# Editing a nanobody against a Bacillota ABM domain protein

## The starting design and how it sits

The starting design is a nanobody (VHH) modelled against an ABM domain-containing protein from Bacillota.

Target sequence: MFVRVVTFKSKEGKEERVRKLGRETLVPINKEAGSVQVYFLEPHADNDSFGVVSVWKEHETLETMKNSERYRALIQGLAPLVGSLTDTVYVSE

Starting nanobody: EVQLVESGGGLVQPGRSLTLSCAASGFAFDDGYTGWYRQAPGKQRELVAAIFGTFTIYADSVKGRFTISRDNAKNSIYLQMNSLRPEDTALYYCARYDDDKDDGDELYWGQGTQVTVSS

Computed backbone of the complex, before any changes:
């Protein structure tokens, strides 16, 4: 299994726009692309990051989603809302 | 005082390569969104490539030919442009969201560097 962990910190005052984007767009795009499990992560404390954890059977399926026009548009919409973004892929059994 | 300065443009023949540079002062590139955009005469400005944290994004028209990269030591973003075509002729801009503006939703632009691909 491949586990993708994306974290991003909302700019001040953008938190509700980030939540809406996460629930309405980030989760569905991963599920529709073939992710077997998707979690939208909300900060526990005020200064913590948001995130998306997604699980994939095949790395090629994940890469196909990342190369899509829809994903490009999503990242463009996220860029003004967050100050930083980290993307890491792990291998899990 | 945020400042973006593009360089590396020029006149080249089709099939050749160019490297564009965008040097920043007053902020660091390493975490934020920085994009290369281009505008051909009579057309709207369009995204070419962007880097945002560990993500890179490319327009379909340049994928496989152009590569964006970051050099943290020089506080600079580069666009390596290979296999240039006449359709790549445009004024190329470096841009970033400015956190110091009211909403932070507006891109801050450099002055641009001209790329001309002609026989």
């Amino acid at each position: 299994m491949f586990v993708r962990v994306v974290t991003f910190k909302s700019k001040e005052g953008k938190e509700e726009r980030v939540r809406k984007l996460g629930r309405e767009t980030l989760v569905p795009i991963n599920k529709e692309a073939g992710s077997v499990q998707v979690y939208f992560l909300e900060p526990h404390a005020d200064n913590d990051s948001f995130g998306v954890v997604s699980v994939w059977k095949e790395h090629e399926t994940l890469e196909t989603m990342k190369n899509s026009e829809r994903y490009r548009a999503l990242i463009q919409g996220l860029a003004p809302l967050v100050g930083s973004l980290t993307d890491t892929v792990y291998v899990s059994e | 005082e945020v400042q973006l300065v593009e360089s590396g443009g020029g006149l080249v023949q089709p099939g050749r390569s160019l490297t564009l540079s965008c040097a920043a002062s007053g902020f660091a590139f390493d975490d934020g969104y920085t994009g290369w955009y281009r505008q051909a005469p009579g057309k709207q400005r369009e995204l070419v490539a962007a880097i945002f944290g560990t993500f890179t994004i490319y327009a379909d028209s340049v994928k496989g030919r152009f590569t964006i990269s970051r050099d943290n030591a020089k506080n600079s973003i580069y666009l390596q442009m290979n296999s240039l075509r006449p359709e790549d002729t445009a004024l190329y801009y470096c841009a970033r969201y400015d956190d110091d503006k009211d909403d932070g939703d507006e891109l801050y632009w450099g002055q641009g560097t001209q790329v001309t691909v002609s026989s």

Every structure and outcome here comes from computation, and none from measurement. Residues are numbered sequentially along each chain, without an antibody numbering scheme.

The nanobody lies across a target helix and a neighbouring strand. In its CDR2 loop, Phe52 rests on the target's Ala79, Val82 and Leu85, Phe55 covers a patch including Tyr71 and Ile75, and Ile57 leans on Arg72 and Ile75. From CDR1, Asp31 meets target Ser84 and Tyr33 meets target Ala79. CDR3 sets Tyr97 against the target's Ala79 and Pro80. Salt bridges join binder Asp105 to target Lys14 and Arg17, and framework Asp60 to target Arg72.

Each round edits the best design so far, called the template, and is judged against it.

## Round 1: Gly104→Ile

With Gly104→Ile in CDR3, predicted binding is weaker. The glycine only grazes the target's Lys11 and Pro80, and the variant cannot be placed reliably. A branched, oily side chain may restrict the loop or suit the charged surroundings poorly. The starting design remains the template.

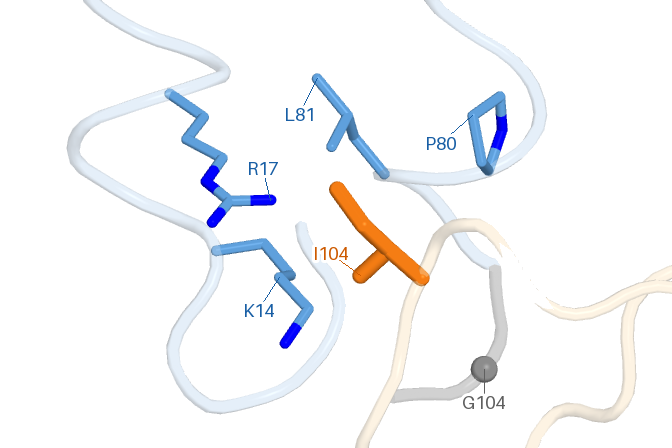
Gly104→Ile near target Lys14, Arg17 and Pro80, with the old residue in gray, the new one in orange and the target's residues in blue. The close-ups each come from a single predicted structure, whose polar contacts are dashed; the description keeps to bonds found in a majority of the models.

## Round 2: Phe52→Lys

Phe52→Lys in CDR2 is expected to hurt badly and is dropped. The phenylalanine sits on a nonpolar patch formed by target Ala79, Val82 and Leu85. No dependable pose emerges with lysine, plausibly because burying its charge there strips away water without supplying a partner.

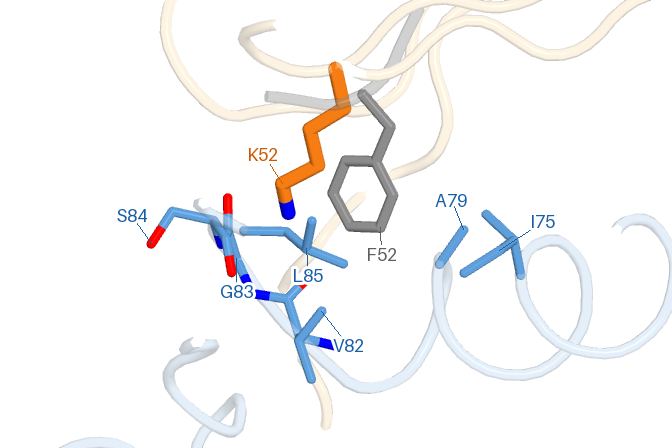
Phe52→Lys, laid onto the earlier design's pose, beside target Ala79, Val82 and Leu85.

## Round 3: Phe52→Leu

Phe52→Leu makes predicted binding much stronger and enters the template. Leucine keeps the contacts with target Ala79, Val82 and Leu85. Around it, new backbone-to-backbone hydrogen bonds join binder Gly32 to target Gly83 and binder Thr54 to target Leu85. Binder Lys63 also gains a hydrogen bond to target Asn67, while Phe55 leaves target Arg4. The smaller side chain probably lets the loops come close enough to pair with the target's strand.

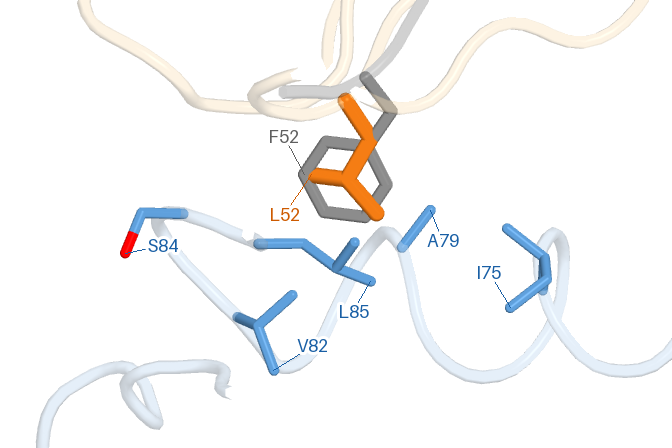
Phe52→Leu among target Ile75, Ala79, Val82 and Leu85.

## Round 4: Asp31→Asn and Ile57→Val

Combining Asp31→Asn in CDR1 with Ile57→Val in CDR2 is expected to give a weaker binder, so neither is kept. Asn31 leaves target Ser84 and just brushes Leu85. Val57, a carbon shorter than isoleucine, holds target Arg72 but misses Ile75, and binder Thr54 loses its hydrogen bond to the backbone of target Asp87. Looser packing may be responsible, though this round cannot separate the edits.

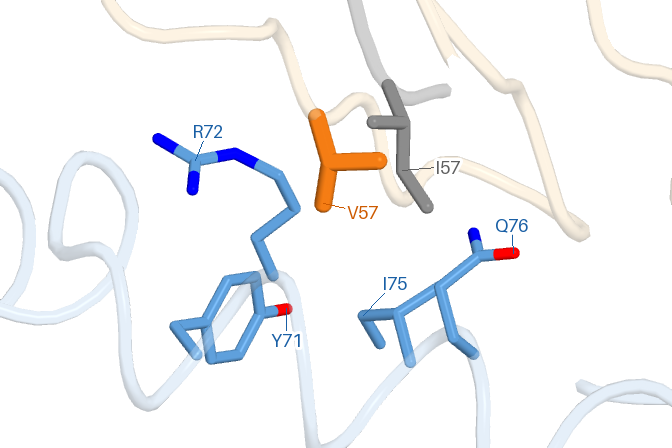
Ile57→Val beside target Tyr71, Arg72, Ile75 and Gln76.

## Round 5: Tyr97→Leu

After Tyr97→Leu in CDR3, predicted binding is far weaker, and tyrosine stays. Its ring lies against target Ala79 and Pro80, whereas the leucine variant has no trustworthy placement. Aromatic rings often pack well on proline, and leucine may lack the reach and flat face to substitute.

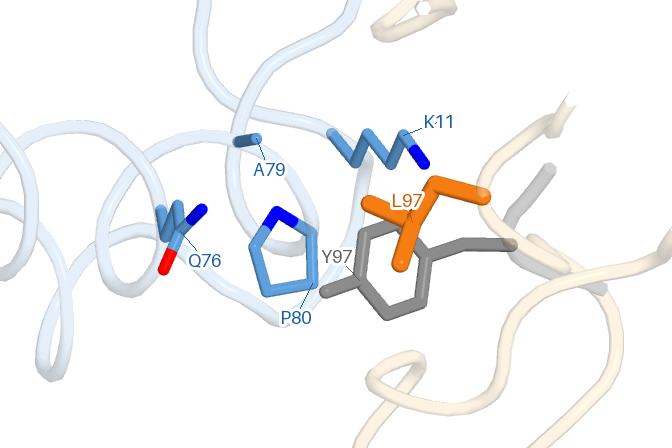
Tyr97→Leu with target Lys11, Gln76, Ala79 and Pro80.

## Round 6: Gly104→Asp and Asp105→Glu

Together, the CDR3 edits Gly104→Asp and Asp105→Glu are expected to help, and both are carried forward. Where glycine made only glancing contact, Asp104 forms a salt bridge with target Lys14. Asp105 was paired only with target Arg17 in the template; the longer Glu105 bridges to both Lys14 and Arg17 and rests against Lys14 and Pro80. Binder Leu52 also picks up target Ser84. The acids appear to match this basic patch well, but the credit belongs to the pair.

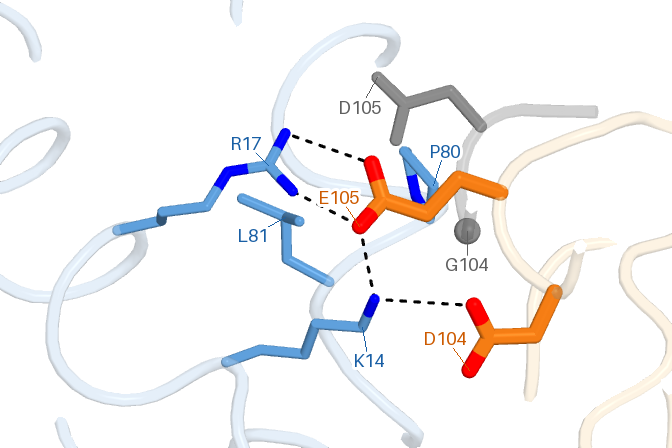
Gly104→Asp and Asp105→Glu near target Lys14, Arg17 and Pro80.

## Round 7: Asp31→Asn and Glu105→Asp

Asp31→Asn with Glu105→Asp weakens predicted binding, leaving the template as it is. Asn31 still meets target Ser84. Asp105 keeps both salt bridges but no longer packs against target Lys14. Binder Asp104 loses its bridge to that lysine, and binder Asp99 its packing on target Lys11. New hydrogen bonds from the backbones of binder Tyr58 and Asp102 apparently do not compensate.

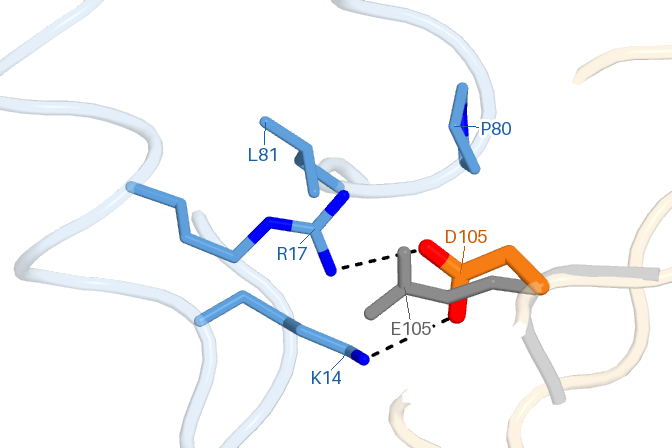
Glu105→Asp beside target Lys14, Arg17, Pro80 and Leu81.

## Round 8: Asp31→Phe and Leu52→Phe

The variant carrying Asp31→Phe and Leu52→Phe is expected to be a weaker binder and is set aside. Phe31 stays on target Ser84, and Phe52 adds target Ile75 to the leucine's contacts. However, the backbone pairings with target Gly83 and Leu85 disappear, and binder Phe55 trades target Leu85 for Lys66. The added packing seems a poor exchange for those hydrogen bonds.

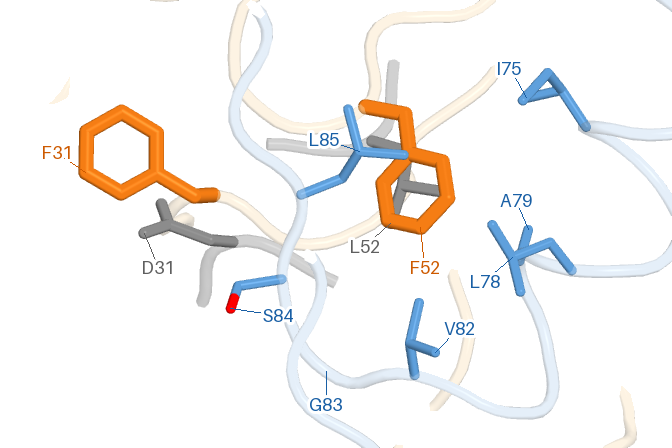
Leu52→Phe and Asp31→Phe with target Ile75, Val82, Gly83, Ser84 and Leu85.

## Round 9: Phe55→Leu

Phe55→Leu in CDR2 gives stronger predicted binding and joins the template. Leucine retains target Ile75 and Leu85 while giving up Tyr71. Along the target's helix, binder Leu47 now touches Gln76, the Tyr58 backbone bonds to Arg72, and Lys63 packs against Asn67. Binder Tyr33 loses a hydrogen bond to target Gln76, and Leu52 leaves target Ala79. Removing the bulky ring may let the nanobody settle better on the helix.

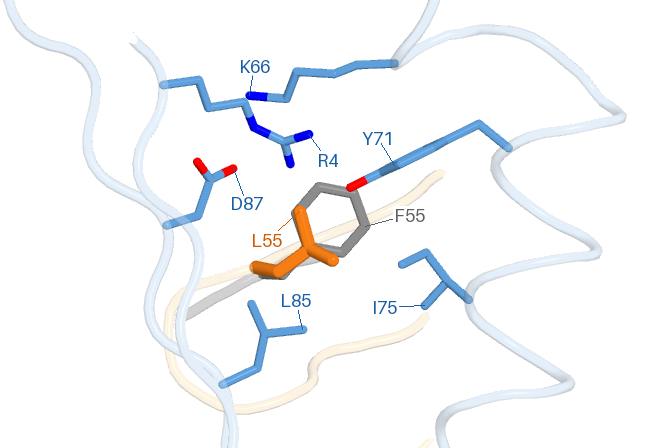
Phe55→Leu among target Tyr71, Ile75, Leu85 and Asp87.

## Round 10: Asp31→Asn

On its own, Asp31→Asn leaves predicted binding about the same, and the template keeps aspartate. Both side chains rest on target Ser84, so the charge seems unimportant. This points to Ile57→Val and Glu105→Asp as the likelier causes of the losses in rounds 4 and 7, although those templates differed.

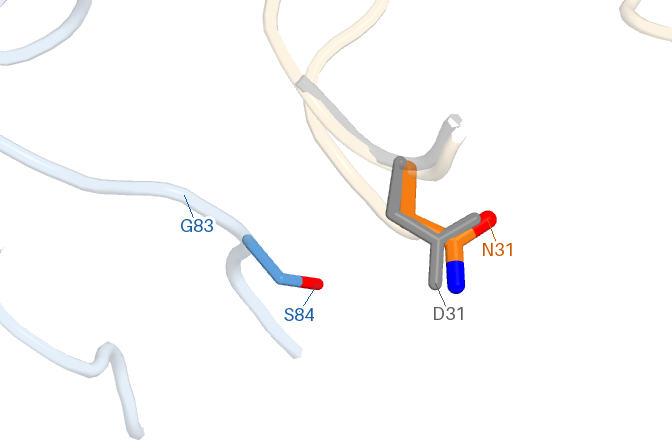
Asp31→Asn next to target Gly83 and Ser84.

## Round 11: Gly53→Asn

Gly53→Asn in CDR2 is expected to hurt and is not adopted. Glycine hardly touches target Leu85, while asparagine packs against it and hydrogen-bonds to its backbone. Yet binder Gly32 and Thr54 lose their backbone pairings with the strand, and Leu52 loses target Val82. Despite new contacts elsewhere, a side chain here seems to disrupt the close fit.

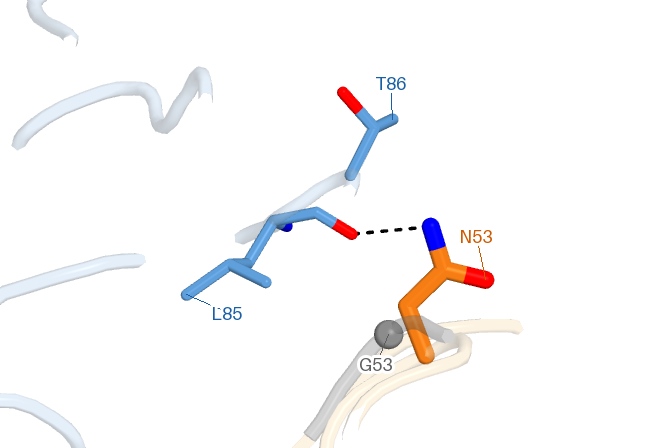
Gly53→Asn beside target Leu85 and Thr86.

## Round 12: Asp31→Phe

Asp31→Phe makes little difference to predicted binding, so the template stands. Aspartate rests on target Ser84, whereas the ring only skims Gly83 and Ser84. Tolerance of such different chemistry suggests that this side chain contributes little.

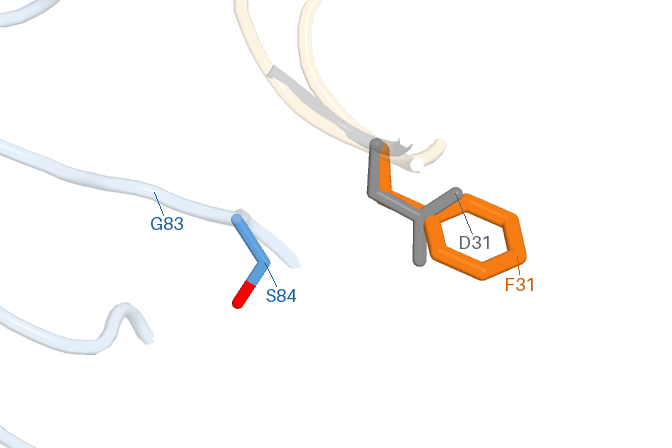
Asp31→Phe near target Gly83 and Ser84.

## Round 13: Leu52→Ile and Glu105→Asp

With Leu52→Ile and Glu105→Asp, predicted binding is weaker, and both are discarded. Ile52, which branches nearer the backbone, keeps target Leu85 but loses Val82. The shorter Asp105 still bridges to target Lys14, but stops packing on it and no longer reaches Arg17. Binder Asp104 also loses its salt bridge, and Asp31 its contact with target Ser84. Either edit could contribute.

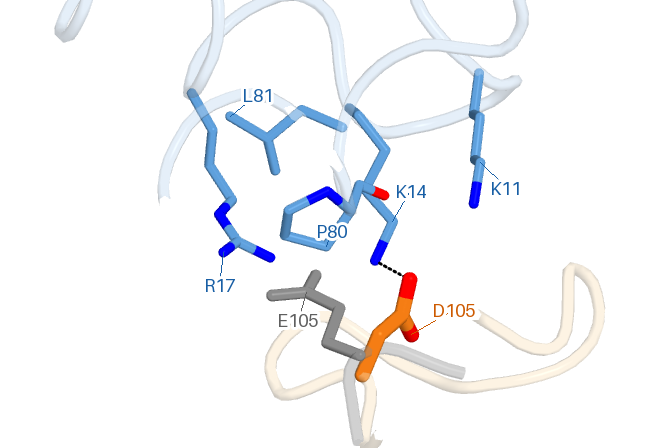
Glu105→Asp with target Lys11, Lys14, Arg17 and Pro80.

## Round 14: Leu55→Glu

Leu55→Glu is expected neither to help nor to hurt appreciably, and leucine stays. Glutamate gives up target Ile75, keeps Leu85, forms salt bridges with Arg4 and Lys66, and both touches and hydrogen-bonds to Tyr71. It also sits near the negative charge of target Asp87. That repulsion and the cost of shedding water may cancel the gains.

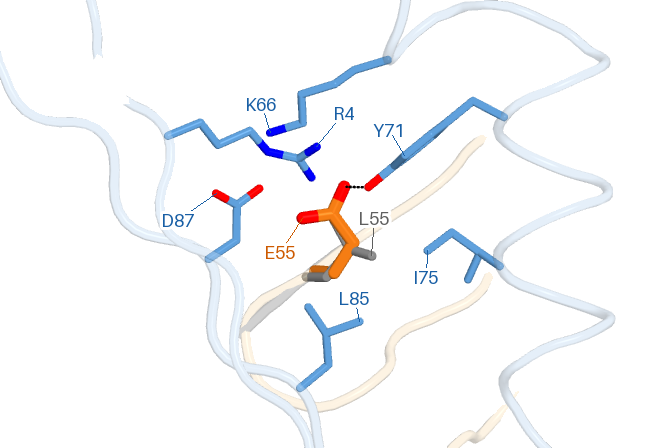
Leu55→Glu among target Arg4, Lys66, Tyr71 and Asp87.

## Round 15: Leu52→Phe

Leu52→Phe alone weakens predicted binding, so the template retains leucine. The ring adds target Ala79 and Ser84 to the contacts with Val82 and Leu85, but binder Gly32 loses its backbone bond to target Gly83. As in rounds 3 and 8, that bond is present with leucine and absent with phenylalanine, suggesting that the ring holds CDR1 away from the strand.

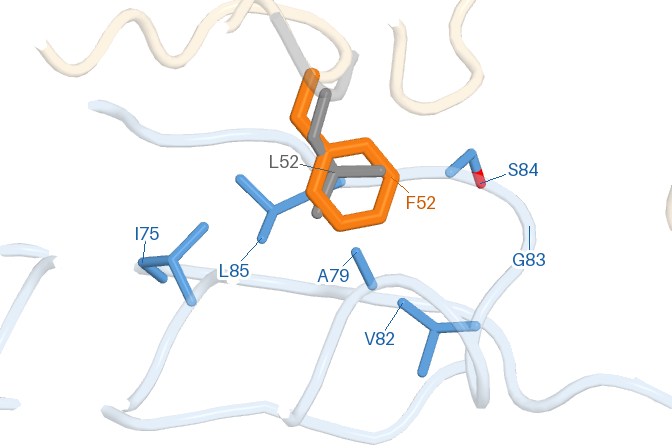
Leu52→Phe beside target Ala79, Val82, Gly83, Ser84 and Leu85.

## Round 16: Ile57→Gly

Ile57→Gly is expected to produce a weaker binder and is not kept. Isoleucine lies against target Arg72 and Ile75, while glycine makes no lasting contact. Binder Tyr33 gains target Gln76 and Leu52 regains target Ala79, but these apparently cannot replace the missing nonpolar side chain.

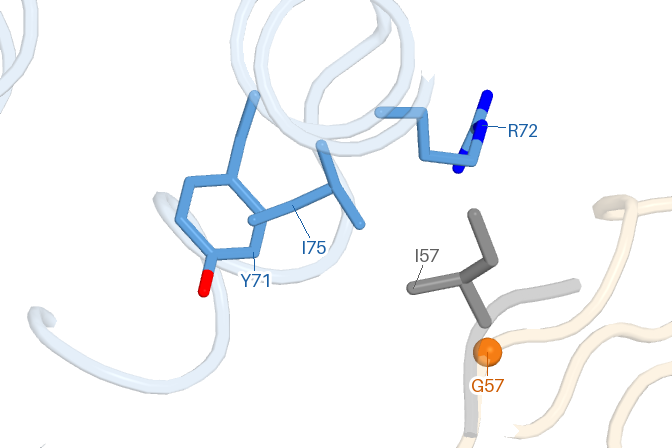
Ile57→Gly near target Tyr71, Arg72 and Ile75.

## Round 17: Asp31→Asn and Tyr33→Phe

The CDR1 pair Asp31→Asn and Tyr33→Phe leaves predicted binding essentially level, and the template is unchanged. Asn31 eases off target Ser84 to a light touch, while Phe33 rests on target Ala79 as tyrosine does. The tyrosine's hydroxyl therefore looks dispensable in this setting.

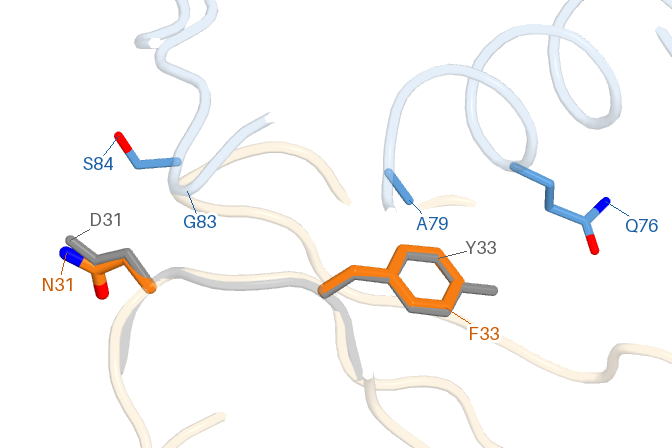
Tyr33→Phe and Asp31→Asn with target Gln76, Ala79, Gly83 and Ser84.

## Round 18: Leu55→Val

After Leu55→Val, predicted binding is about the same, and the edit is not taken up. Valine keeps target Leu85 but falls short of Ile75. Binder Ile57 gains target Tyr71, while Lys63 stops packing on target Asn67 and nears the like-charged Arg72. Since leucine, glutamate and valine fare alike, the gain in round 9 may owe more to removing the ring than to leucine itself.

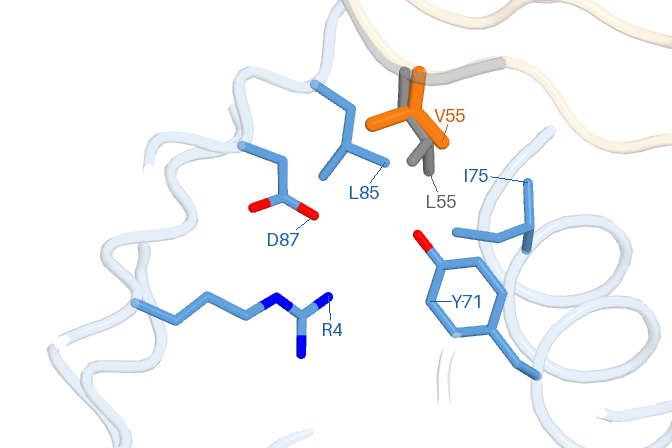
Leu55→Val among target Tyr71, Ile75 and Leu85.

## Round 19: Leu52→Pro

Leu52→Pro is expected to hurt severely and is rejected. Leucine nestles against target Val82 and Leu85, but the proline variant yields no reliable pose. Proline has little reach, lacks a backbone NH and constrains the chain, so it may both uncover the patch and distort CDR2.

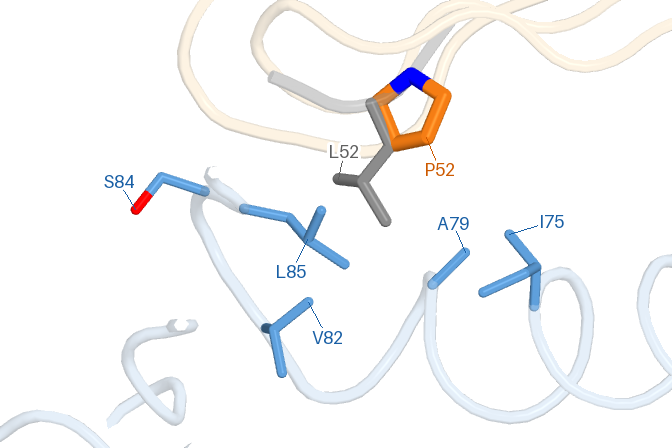
Leu52→Pro, laid onto the earlier design's pose, near target Ala79, Val82 and Leu85.

## The final design

The best design overall is the template established in round 9. It carries Phe52→Leu, Phe55→Leu, Gly104→Asp and Asp105→Glu. Its interface is modelled with confidence, and its predicted binding is much stronger than that of the start.

Final nanobody: EVQLVESGGGLVQPGRSLTLSCAASGFAFDDGYTGWYRQAPGKQRELVAAILGTLTIYADSVKGRFTISRDNAKNSIYLQMNSLRPEDTALYYCARYDDDKDDDEELYWGQGTQVTVSS

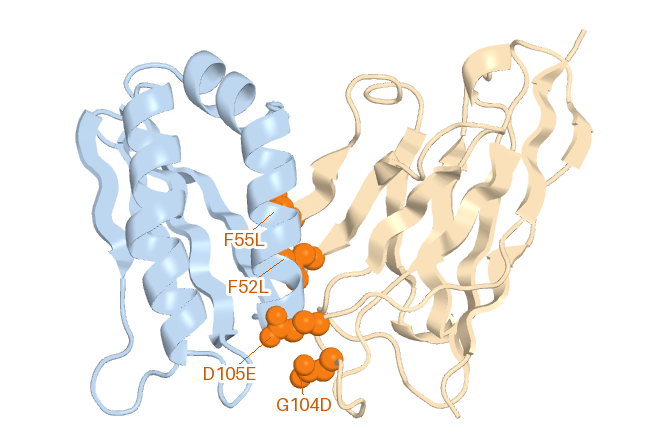
The whole final complex, with the target in pale blue, the binder in pale orange and the side chains that differ from the start as orange spheres.

## What this target wants from a binder

The predictions favor a close backbone fit along the target's strand, with binder Gly32 paired to target Gly83 and binder Thr54 to target Leu85. Leucine at binder position 52 covers the adjacent nonpolar patch while allowing that fit, and glycine at 53 appears to leave room for it.

Against the target's helix, they favor an aromatic residue like Tyr97 over Ala79 and Pro80, and an aliphatic one with the reach of Ile57 over Arg72 and Ile75. The target's basic Lys11, Lys14 and Arg17 suit an acidic CDR3, here Asp99, Asp104 and Glu105, with the longer acid apparently preferred at 105.

Other binder positions are more forgiving. Position 55 accepts leucine, valine or glutamate, position 31 accepts aspartate, asparagine or phenylalanine, and position 33 seems content with tyrosine or phenylalanine.

The predictions argue most strongly against lysine or proline at 52 and leucine at 97. They also disfavor phenylalanine at 52 or 55, asparagine at 53, glycine at 57 and isoleucine at 104. Where extra side-chain contact comes at the cost of backbone pairing with the strand, they favor keeping the pairing.